Reading a nanobody interface with ferredoxin

The target is ferredoxin, a small iron-sulfur protein that carries electrons. The site combines loops containing cysteine and proline with helices that offer both hydrophobic and polar side chains.

Target sequence: MPKYVIEQVRDECIGCGVCAGLCPDNWEMAEDGKSNLLNAELDDLGCNMEAAQSCPVNCIHIYEVTDGERKQLI

Starting nanobody (VHH) sequence: EVQLVESGGGLVQPGRSLTLSCAASGFISSISIIGWYRQAPGKQRELVAAIARSRIAYADSVKGRFTISRDNAKNSIYLQMNSLRPEDTALYYCAALVRDLGRIDEYWGQGTQVTVSS

Folding the sequences together gives this model.
């Protein structure tokens, strides 16, 4: 089981591009003007917490998984 | 209410430099993200550089060549553009995103044209 799970509420994304700029390893801009999350299941968050914290619409959520239970970090 | 006024665009040869300026006024303390976007004819508007609270984001295409900075005393941001290329040709916009009462308001300047041509 991954240590972290990332969820994007893509319908709420406004296409500001900051997540892809801060975290190009895991976020890229798609042709519809919104960002794509490349890998939602991680053992190491890397730059993903910065991307989530900087999202102006708070559409990026991160959960920590412990013993099969999810705790929302953001 | 945030007003943004850009300046500094122009025609330059490849390899040269330009500095863009954006003066912000109004309720600027509420700004979540302020930065530069650009749009070339026939293309989608794209992020160039932005300041998101304490973090700075750059488009991959400009990293190492462009630098965003802020002068809080003048309520201004700047984009230093070095090693300019023809593909940097675009209308450059200053933009501010403001979180107010659970929504995001977008404010845009009028744009300043940058043309890089041999």
């Amino acid at each position: 089981m991954p240590k972290y799970v990332i969820e994007q509420v893509r319908d709420e994304c406004i296409g500001c591009g900051v997540c892809a700029g801060l975290c190009p390893d895991n976020w890229e801009m798609a042709e519809d003007g919104k960002s794509n999350l490349l890998n939602a299941e991680l053992d190491d968050l890397g730059c993903n917490m910065e991307a989530a914290q900087s999202c102006p619409v708070n559409c990026i959520h991160i959960y920590e998984v412990t013993d099969g239970e999810r705790k929302q970090l953001i | 209410e945030v007003q943004l006024v850009e300046s500094g665009g122009g025609l330059v040869q490849p390899g040269r430099s330009l500095t863009l300026s954006c003066a912000a006024s109004g309720f600027i303390s509420s700004i979540s993200i302020i930065g530069w976007y650009r749009q070339a004819p026939g293309k989608q508007r794209e992020l160039v550089a932005a300041i998101a609270r304490s973090r700075i984001a750059y488009a991959d295409s400009v990293k190492g060549r462009f630098t965003i900075s802020r002068d809080n005393a003048k309520n201004s941001i700047y984009l230093q553009m070095n090693s300019l290329r023809p593909e940097d040709t675009a209308l450059y916009y200053c933009a501010a995103l403001v979180r107010d009462l659970g929504r995001i308001d977008e404010y845009w300047g009028q744009g300043t044209q940058v043309t890089v041509s041999s």

All structures and effects on binding described here come from computation, and none has been measured. Residues are numbered sequentially along each chain, not by an antibody scheme. Each step edits the best design so far, and CDR1, CDR2 and CDR3 are the nanobody's binding loops.

Step 1. The binder's R55, in CDR2, lies against target L22 and E50, forming a salt bridge with E50 and a hydrogen bond to Q53. What does R55K do? Prediction: binding is essentially unchanged, and arginine stays. Lysine keeps the salt bridge but gives up L22 and Q53, while binder R53 gains a hydrogen bond to the target's Q53 backbone. Positive charge may matter more here than exact shape.

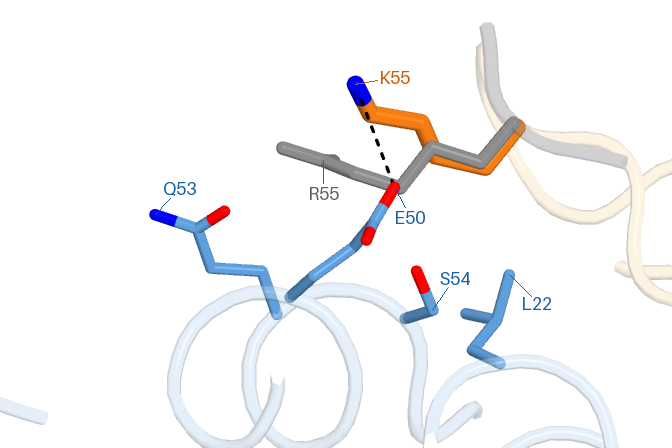
R55K with target L22, E50, Q53 and S54, with the old side chain in gray, the new one in orange and target residues in blue. These views use one predicted model apiece and draw its polar contacts as dashes; the discussion ignores those that don't recur across predictions.

Step 2. A50, in the binder's CDR2, only grazes target V18. How does the larger side chain of A50L fare? Prediction: binding is greatly reduced, so alanine remains. The variant cannot be placed reliably on the target, leaving no new contacts to read. One possibility is that the space beside V18 is too small for leucine.

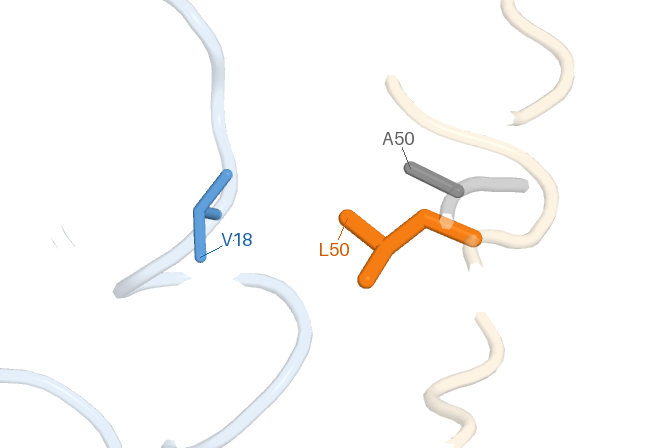
A50L beside target V18.

Step 3. Binder A57, also in CDR2, rests against target V18, G21 and L22. What follows from A57L? Prediction: binding is sharply reduced, and the edit is dropped. No dependable bound arrangement emerges. Since G21 has no side chain, alanine probably sits close to the helix backbone, where leucine would push the proteins apart.

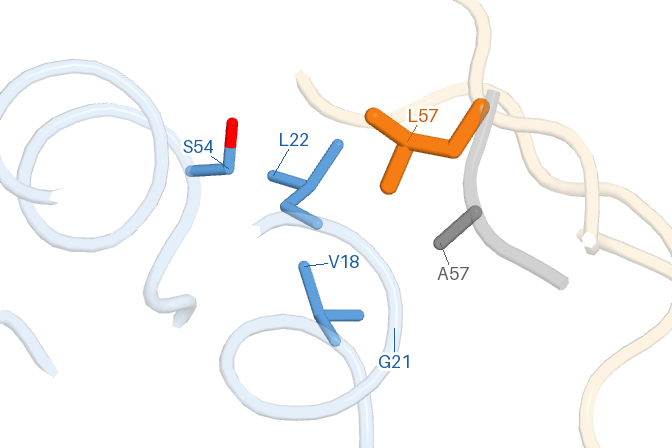
A57L with target V18, G21, L22 and S54.

Step 4. The binder's Y58, in CDR2, makes only glancing contact with target G21. Does Y58H make a difference? Prediction: binding is about the same, and tyrosine is retained. Histidine is just as marginal a neighbor of G21, which suggests that neither ring contributes much.

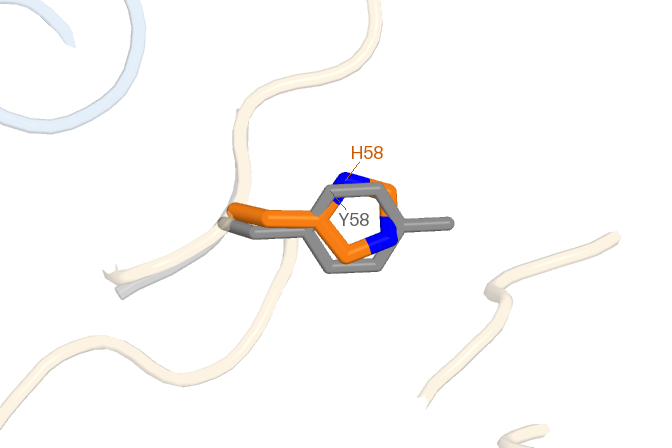
Y58H, with no target residue near enough to draw.

Step 5. In CDR1, binder I33 sits against the hydrophobic target residues V18 and P56. What happens with I33W? Prediction: binding is reduced, so isoleucine stays. The modelled complex is too uncertain to assign contacts. Tryptophan is also hydrophobic, but its broad, rigid rings may not fit the space that isoleucine fills.

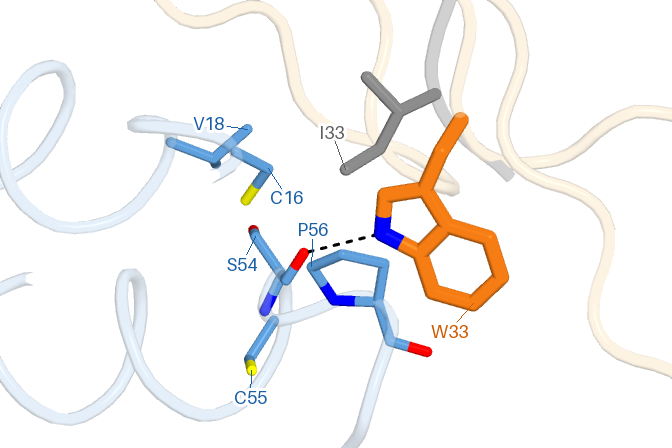
I33W with target C16, V18, S54, C55 and P56.

Step 6. Binder L97, in CDR3, touches target P56. What is the effect of L97F? Prediction: binding is improved, and the edit is carried forward. Phenylalanine lies against target I14 and C16 instead. Binder Q44 and R53 gain hydrogen bonds to the backbones of target A30 and Q53, respectively, while binder A57 loses target V18. Reaching the nonpolar surface around I14 plausibly helps, although these other changes may contribute.

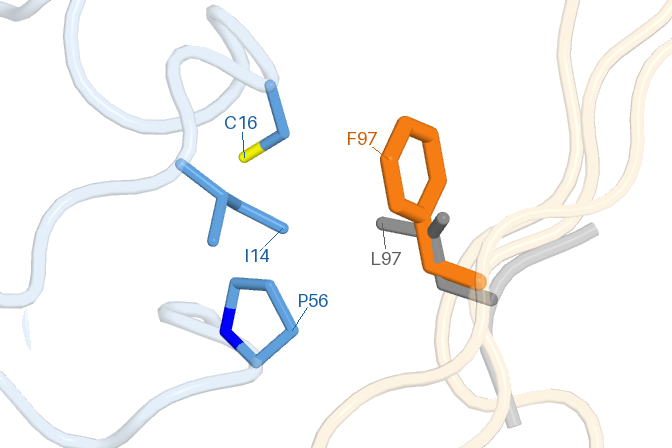
L97F with target I14, C16 and P56.

Step 7. Binder R55 still contacts target L22 and pairs with the charge of E50. How does R55H compare? Prediction: binding is reduced, and arginine is kept. Histidine touches both residues but forms no salt bridge, and binder Q44 loses its bond to target A30. Histidine is shorter than lysine and mostly neutral, so the contrast with step 1 points to the charge pair.

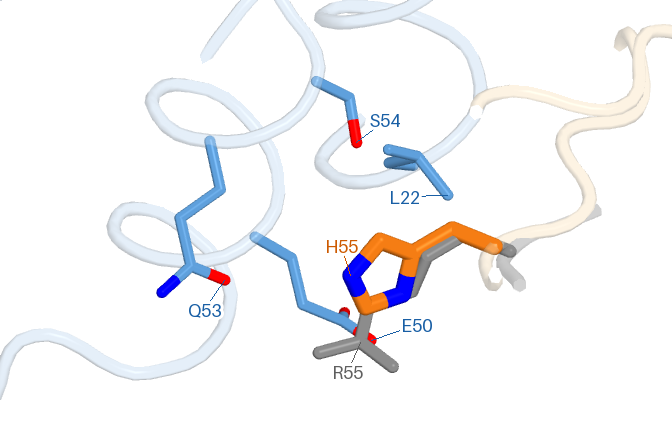
R55H with target L22, E50, Q53 and S54.

Step 8. Binder Y58 skims target G21. What if Y58R puts a positive charge there? Prediction: binding is effectively unchanged, and the edit is not adopted. Arginine also just brushes G21, apparently without finding a partner for its charge. Binder A57 regains contact with target V18, to no clear benefit.

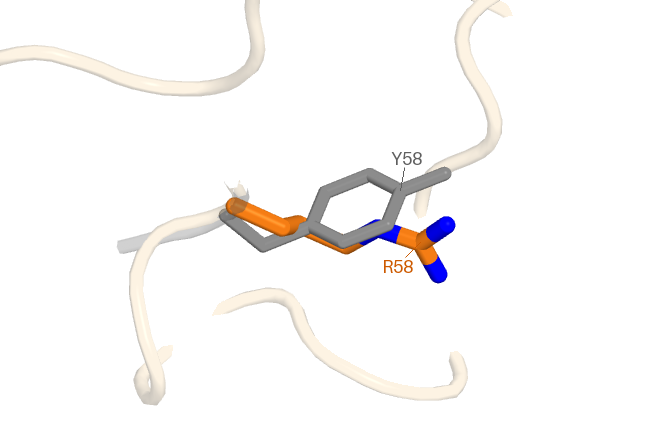
Y58R, with no target residue within drawing distance.

Step 9. In the best design so far, A57 meets target G21 and L22. What does A57I bring? Prediction: binding is greatly reduced, and alanine stays. As with leucine, the nanobody has no trustworthy position on the target. Two differently branched side chains give the same result, so bulk is the likely cause.

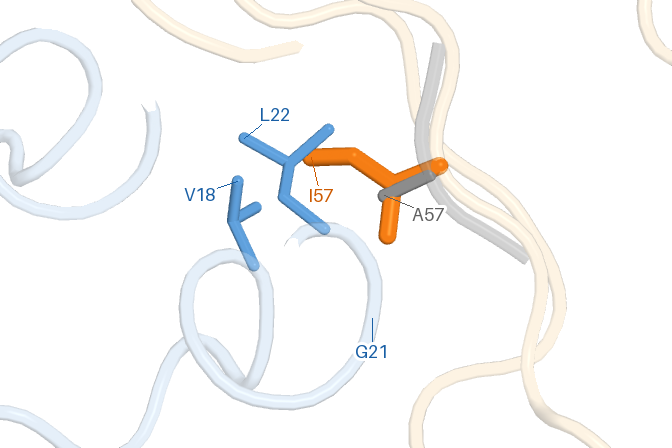
A57I laid onto the earlier design's pose, with target V18, G21 and L22.

Step 10. Binder F97 covers target I14 and C16. What happens when F97V removes the ring? Prediction: binding is roughly unchanged, and phenylalanine remains. Valine touches target I14 and P56. Among other adjustments, binder I33 picks up target C16, while binder I104 loses target I14 and P56. An aromatic ring seems unnecessary; what valine and phenylalanine share, unlike leucine, is contact with I14.

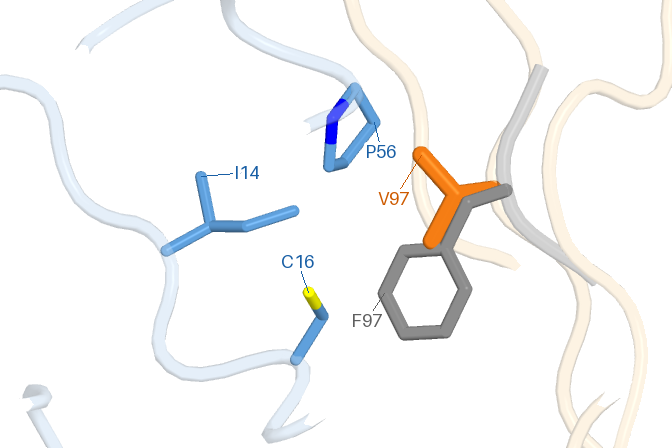
F97V with target I14, C16 and P56.

Step 11. Binder S32, in CDR1, has no consistent contact with the target. Does S32F matter? Prediction: binding is greatly improved, and the edit joins the best design so far. The ring settles against target S54 and P56. Binder R99 also gains contact with P56 and a hydrogen bond to the target's C55 backbone. Phenylalanine probably covers surface that serine cannot reach, and aromatic rings generally pair well with proline.

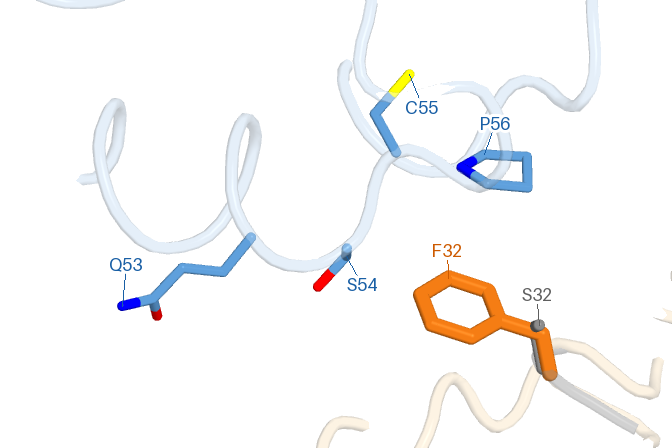
S32F with target Q53, S54, C55 and P56.

Step 12. Binder A52, in CDR2, is only just within reach of target V18 and S54. How does A52V turn out? Prediction: binding is improved, and valine is carried forward. It fits against both residues, while binder I33 gains target C16 and binder R99 loses a hydrogen bond to target N58. The added methyl groups appear to fill a small gap.

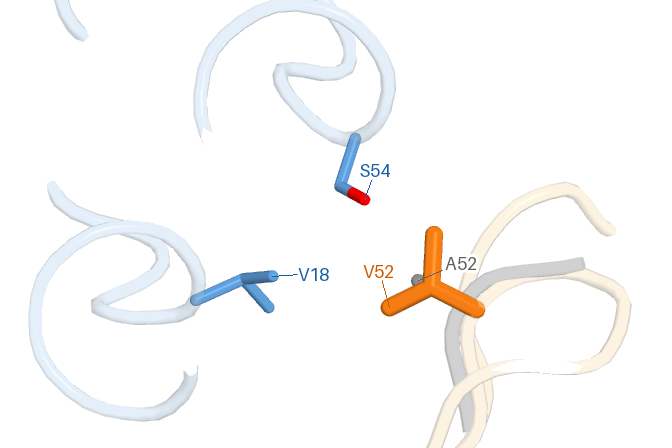
A52V with target V18 and S54.

Step 13. Binder R55 now touches target L22, forms its salt bridge with E50 and hydrogen-bonds to Q53. What comes of R55P? Prediction: binding is reduced, so the edit is set aside. Proline retains only a simple contact with E50, and binder I33 loses target C16. The missing charge fits the lysine and histidine results, though proline may also constrain the loop.

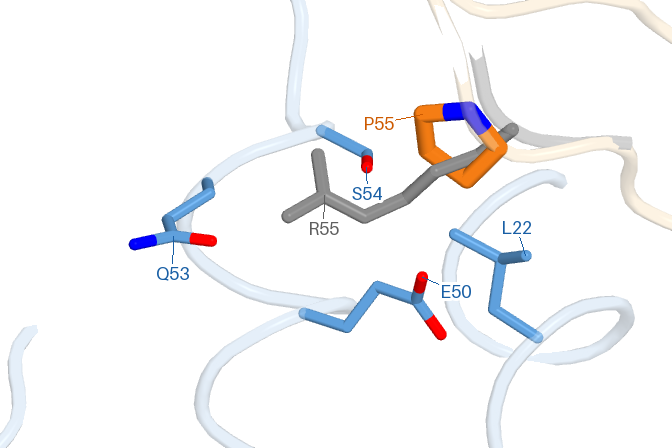
R55P with target L22, E50, Q53 and S54.

Step 14. Binder R99, in CDR3, leans on target P56 and hydrogen-bonds to the backbone of C55 and P56. What does R99F change? Prediction: binding is reduced, and arginine remains. Phenylalanine makes no lasting contact, and the nanobody shifts: its F32 trades target S54 for I14, its L47 trades target G17 for G21, and its I33 leaves target V18. A phenyl ring cannot replace arginine's hydrogen bonds, which probably help hold the orientation.

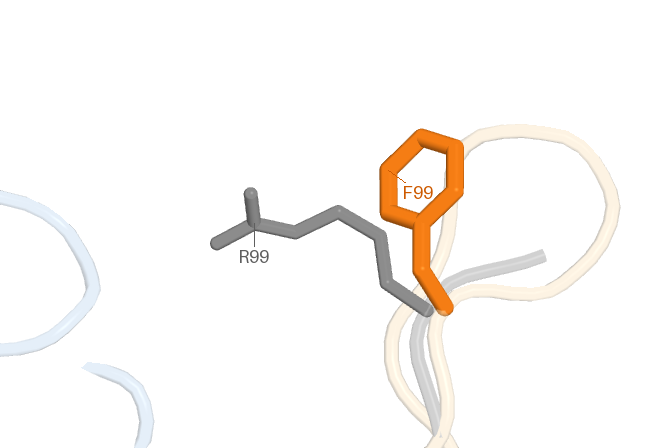
R99F with the old binder laid onto the new pose and no target residue close enough to show.

Step 15. With F32 and V52 in place, binder Y58 still scarcely meets target G21. How does Y58R behave in this setting? Prediction: binding is again about unchanged, and tyrosine stays. Arginine remains at the fringe of G21, although binder R55 gains a hydrogen bond to target S54. Position 58 looks peripheral in both settings.

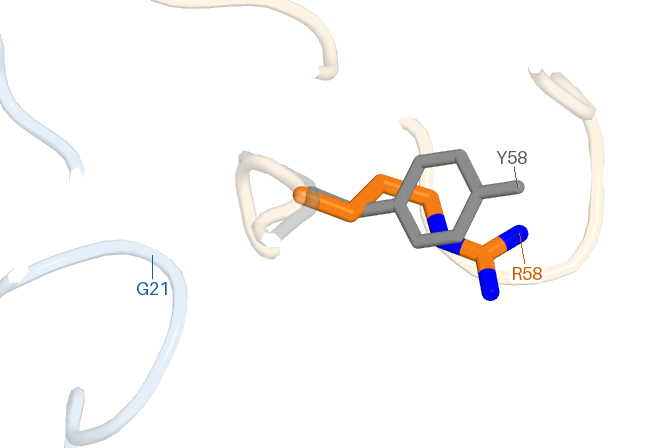
Y58R beside target G21.

Step 16. Binder E106, in CDR3, has only a faint contact with target I14. What is the result of E106S? Prediction: binding is greatly reduced, so glutamate is kept. Serine has no stable target contact, and the nanobody shifts with the same exchanges as in step 14. The direct contacts of E106 do not explain so large an effect. It may support the shape of CDR3 from within the binder.

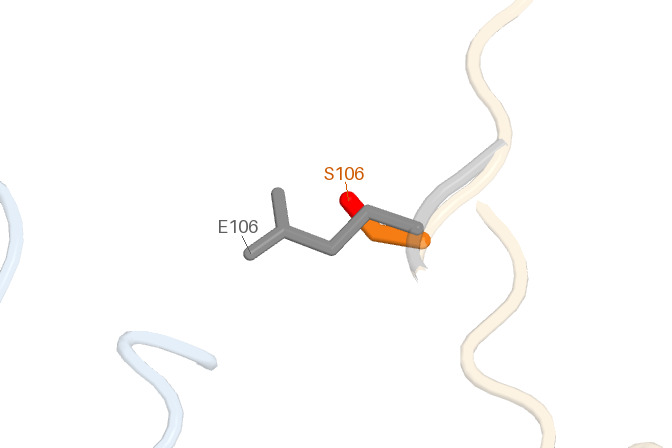
E106S with the old binder laid onto the new pose and no target residue near enough to draw.

Step 17. Binder F32 lies over target S54 and P56. How does a different ring, F32H, compare? Prediction: binding is reduced, and phenylalanine is retained. Histidine keeps P56 and hydrogen-bonds to the backbone of S54. That bond seemingly does not make up for a smaller, more polar ring, which costs more to remove from water.

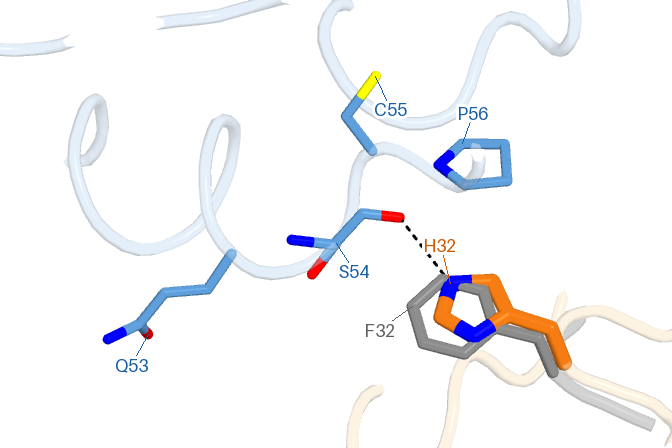
F32H with target Q53, S54, C55 and P56.

Step 18. Binder L101, in CDR3, has no regular partner on the target. What does the negative charge of L101E do? Prediction: binding is practically unchanged, and leucine stays. Glutamate finds no partner either, so the position probably faces solvent. Binder R55 and R99 gain hydrogen bonds to target S54 and N58, respectively, without an evident effect.

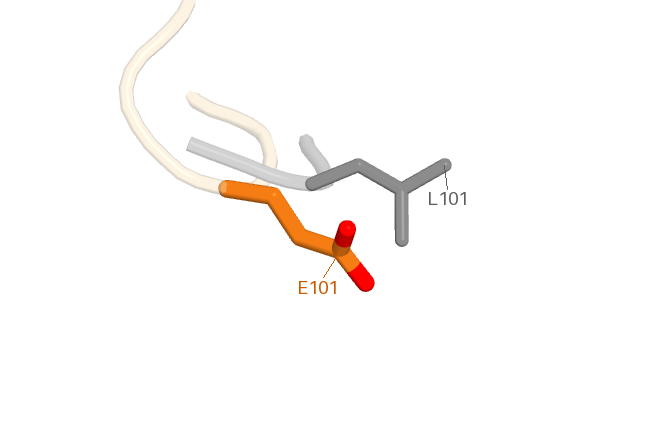
L101E, with no target residue close enough to show.

Step 19. Its CDR3 neighbor D100 also makes no sustained contact with the target. What happens when D100E lengthens it? Prediction: binding is about unchanged, and aspartate is kept. Glutamate stays clear of the target, while binder F32 adds contact with target C55 and binder R55 bonds to target S54. Keeping the same charge away from the interface presumably disturbs little.

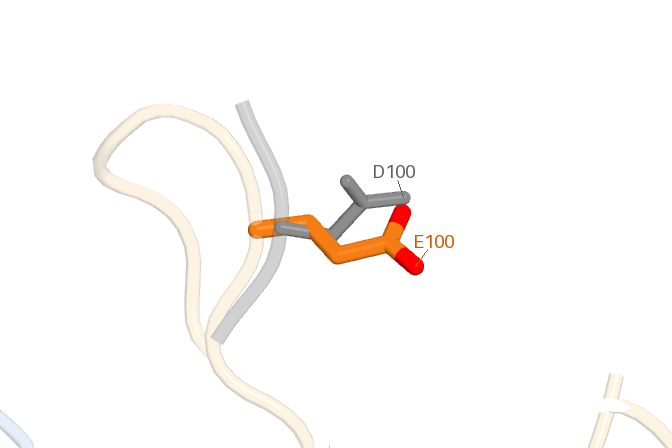
D100E, with no target residue within drawing distance.

The best design overall carries S32F/A52V/L97F. Its predicted binding is greatly improved over the start, and its interface is modelled with confidence.

Final sequence: EVQLVESGGGLVQPGRSLTLSCAASGFISSIFIIGWYRQAPGKQRELVAAIVRSRIAYADSVKGRFTISRDNAKNSIYLQMNSLRPEDTALYYCAAFVRDLGRIDEYWGQGTQVTVSS

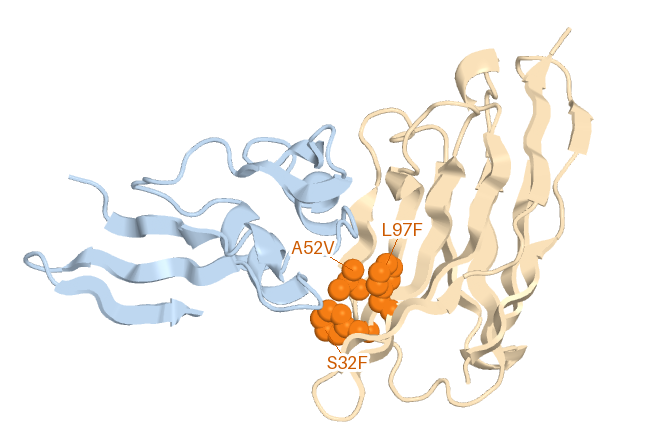
The whole final complex, with the target in pale blue, the binder in pale orange and the side chains of S32F/A52V/L97F as orange spheres.

What does this target want from a binder? The predictions favor close nonpolar coverage of the surface formed by target I14, C16, V18, S54 and P56. On the binder, that means phenylalanine at 32, isoleucine at 33, valine at 52, and phenylalanine or valine at 97. They also favor arginine or lysine at binder position 55 to pair with target E50, arginine at 99 to bond to the target backbone, and glutamate at 106, whose role seems indirect.

Several unedited binder residues complete the modelled interface. Framework Y37 and Q44 hydrogen-bond to the backbones of target C16 and E31, L47 meets target G17 and V18, D60 meets target P24, and I104 in CDR3 rests on target P56 and V57. Binder positions 58, 100 and 101 tolerate the edits tried but gain nothing from them.

The predictions disfavor extra bulk at binder A50 and A57, tryptophan at 33, histidine in place of F32, and the uncharged replacements tried at 55, 99 and 106. A light contact alone is a poor guide to free space: beside the same target residue, V18, they favor valine over alanine at 52 but alanine over leucine at 50.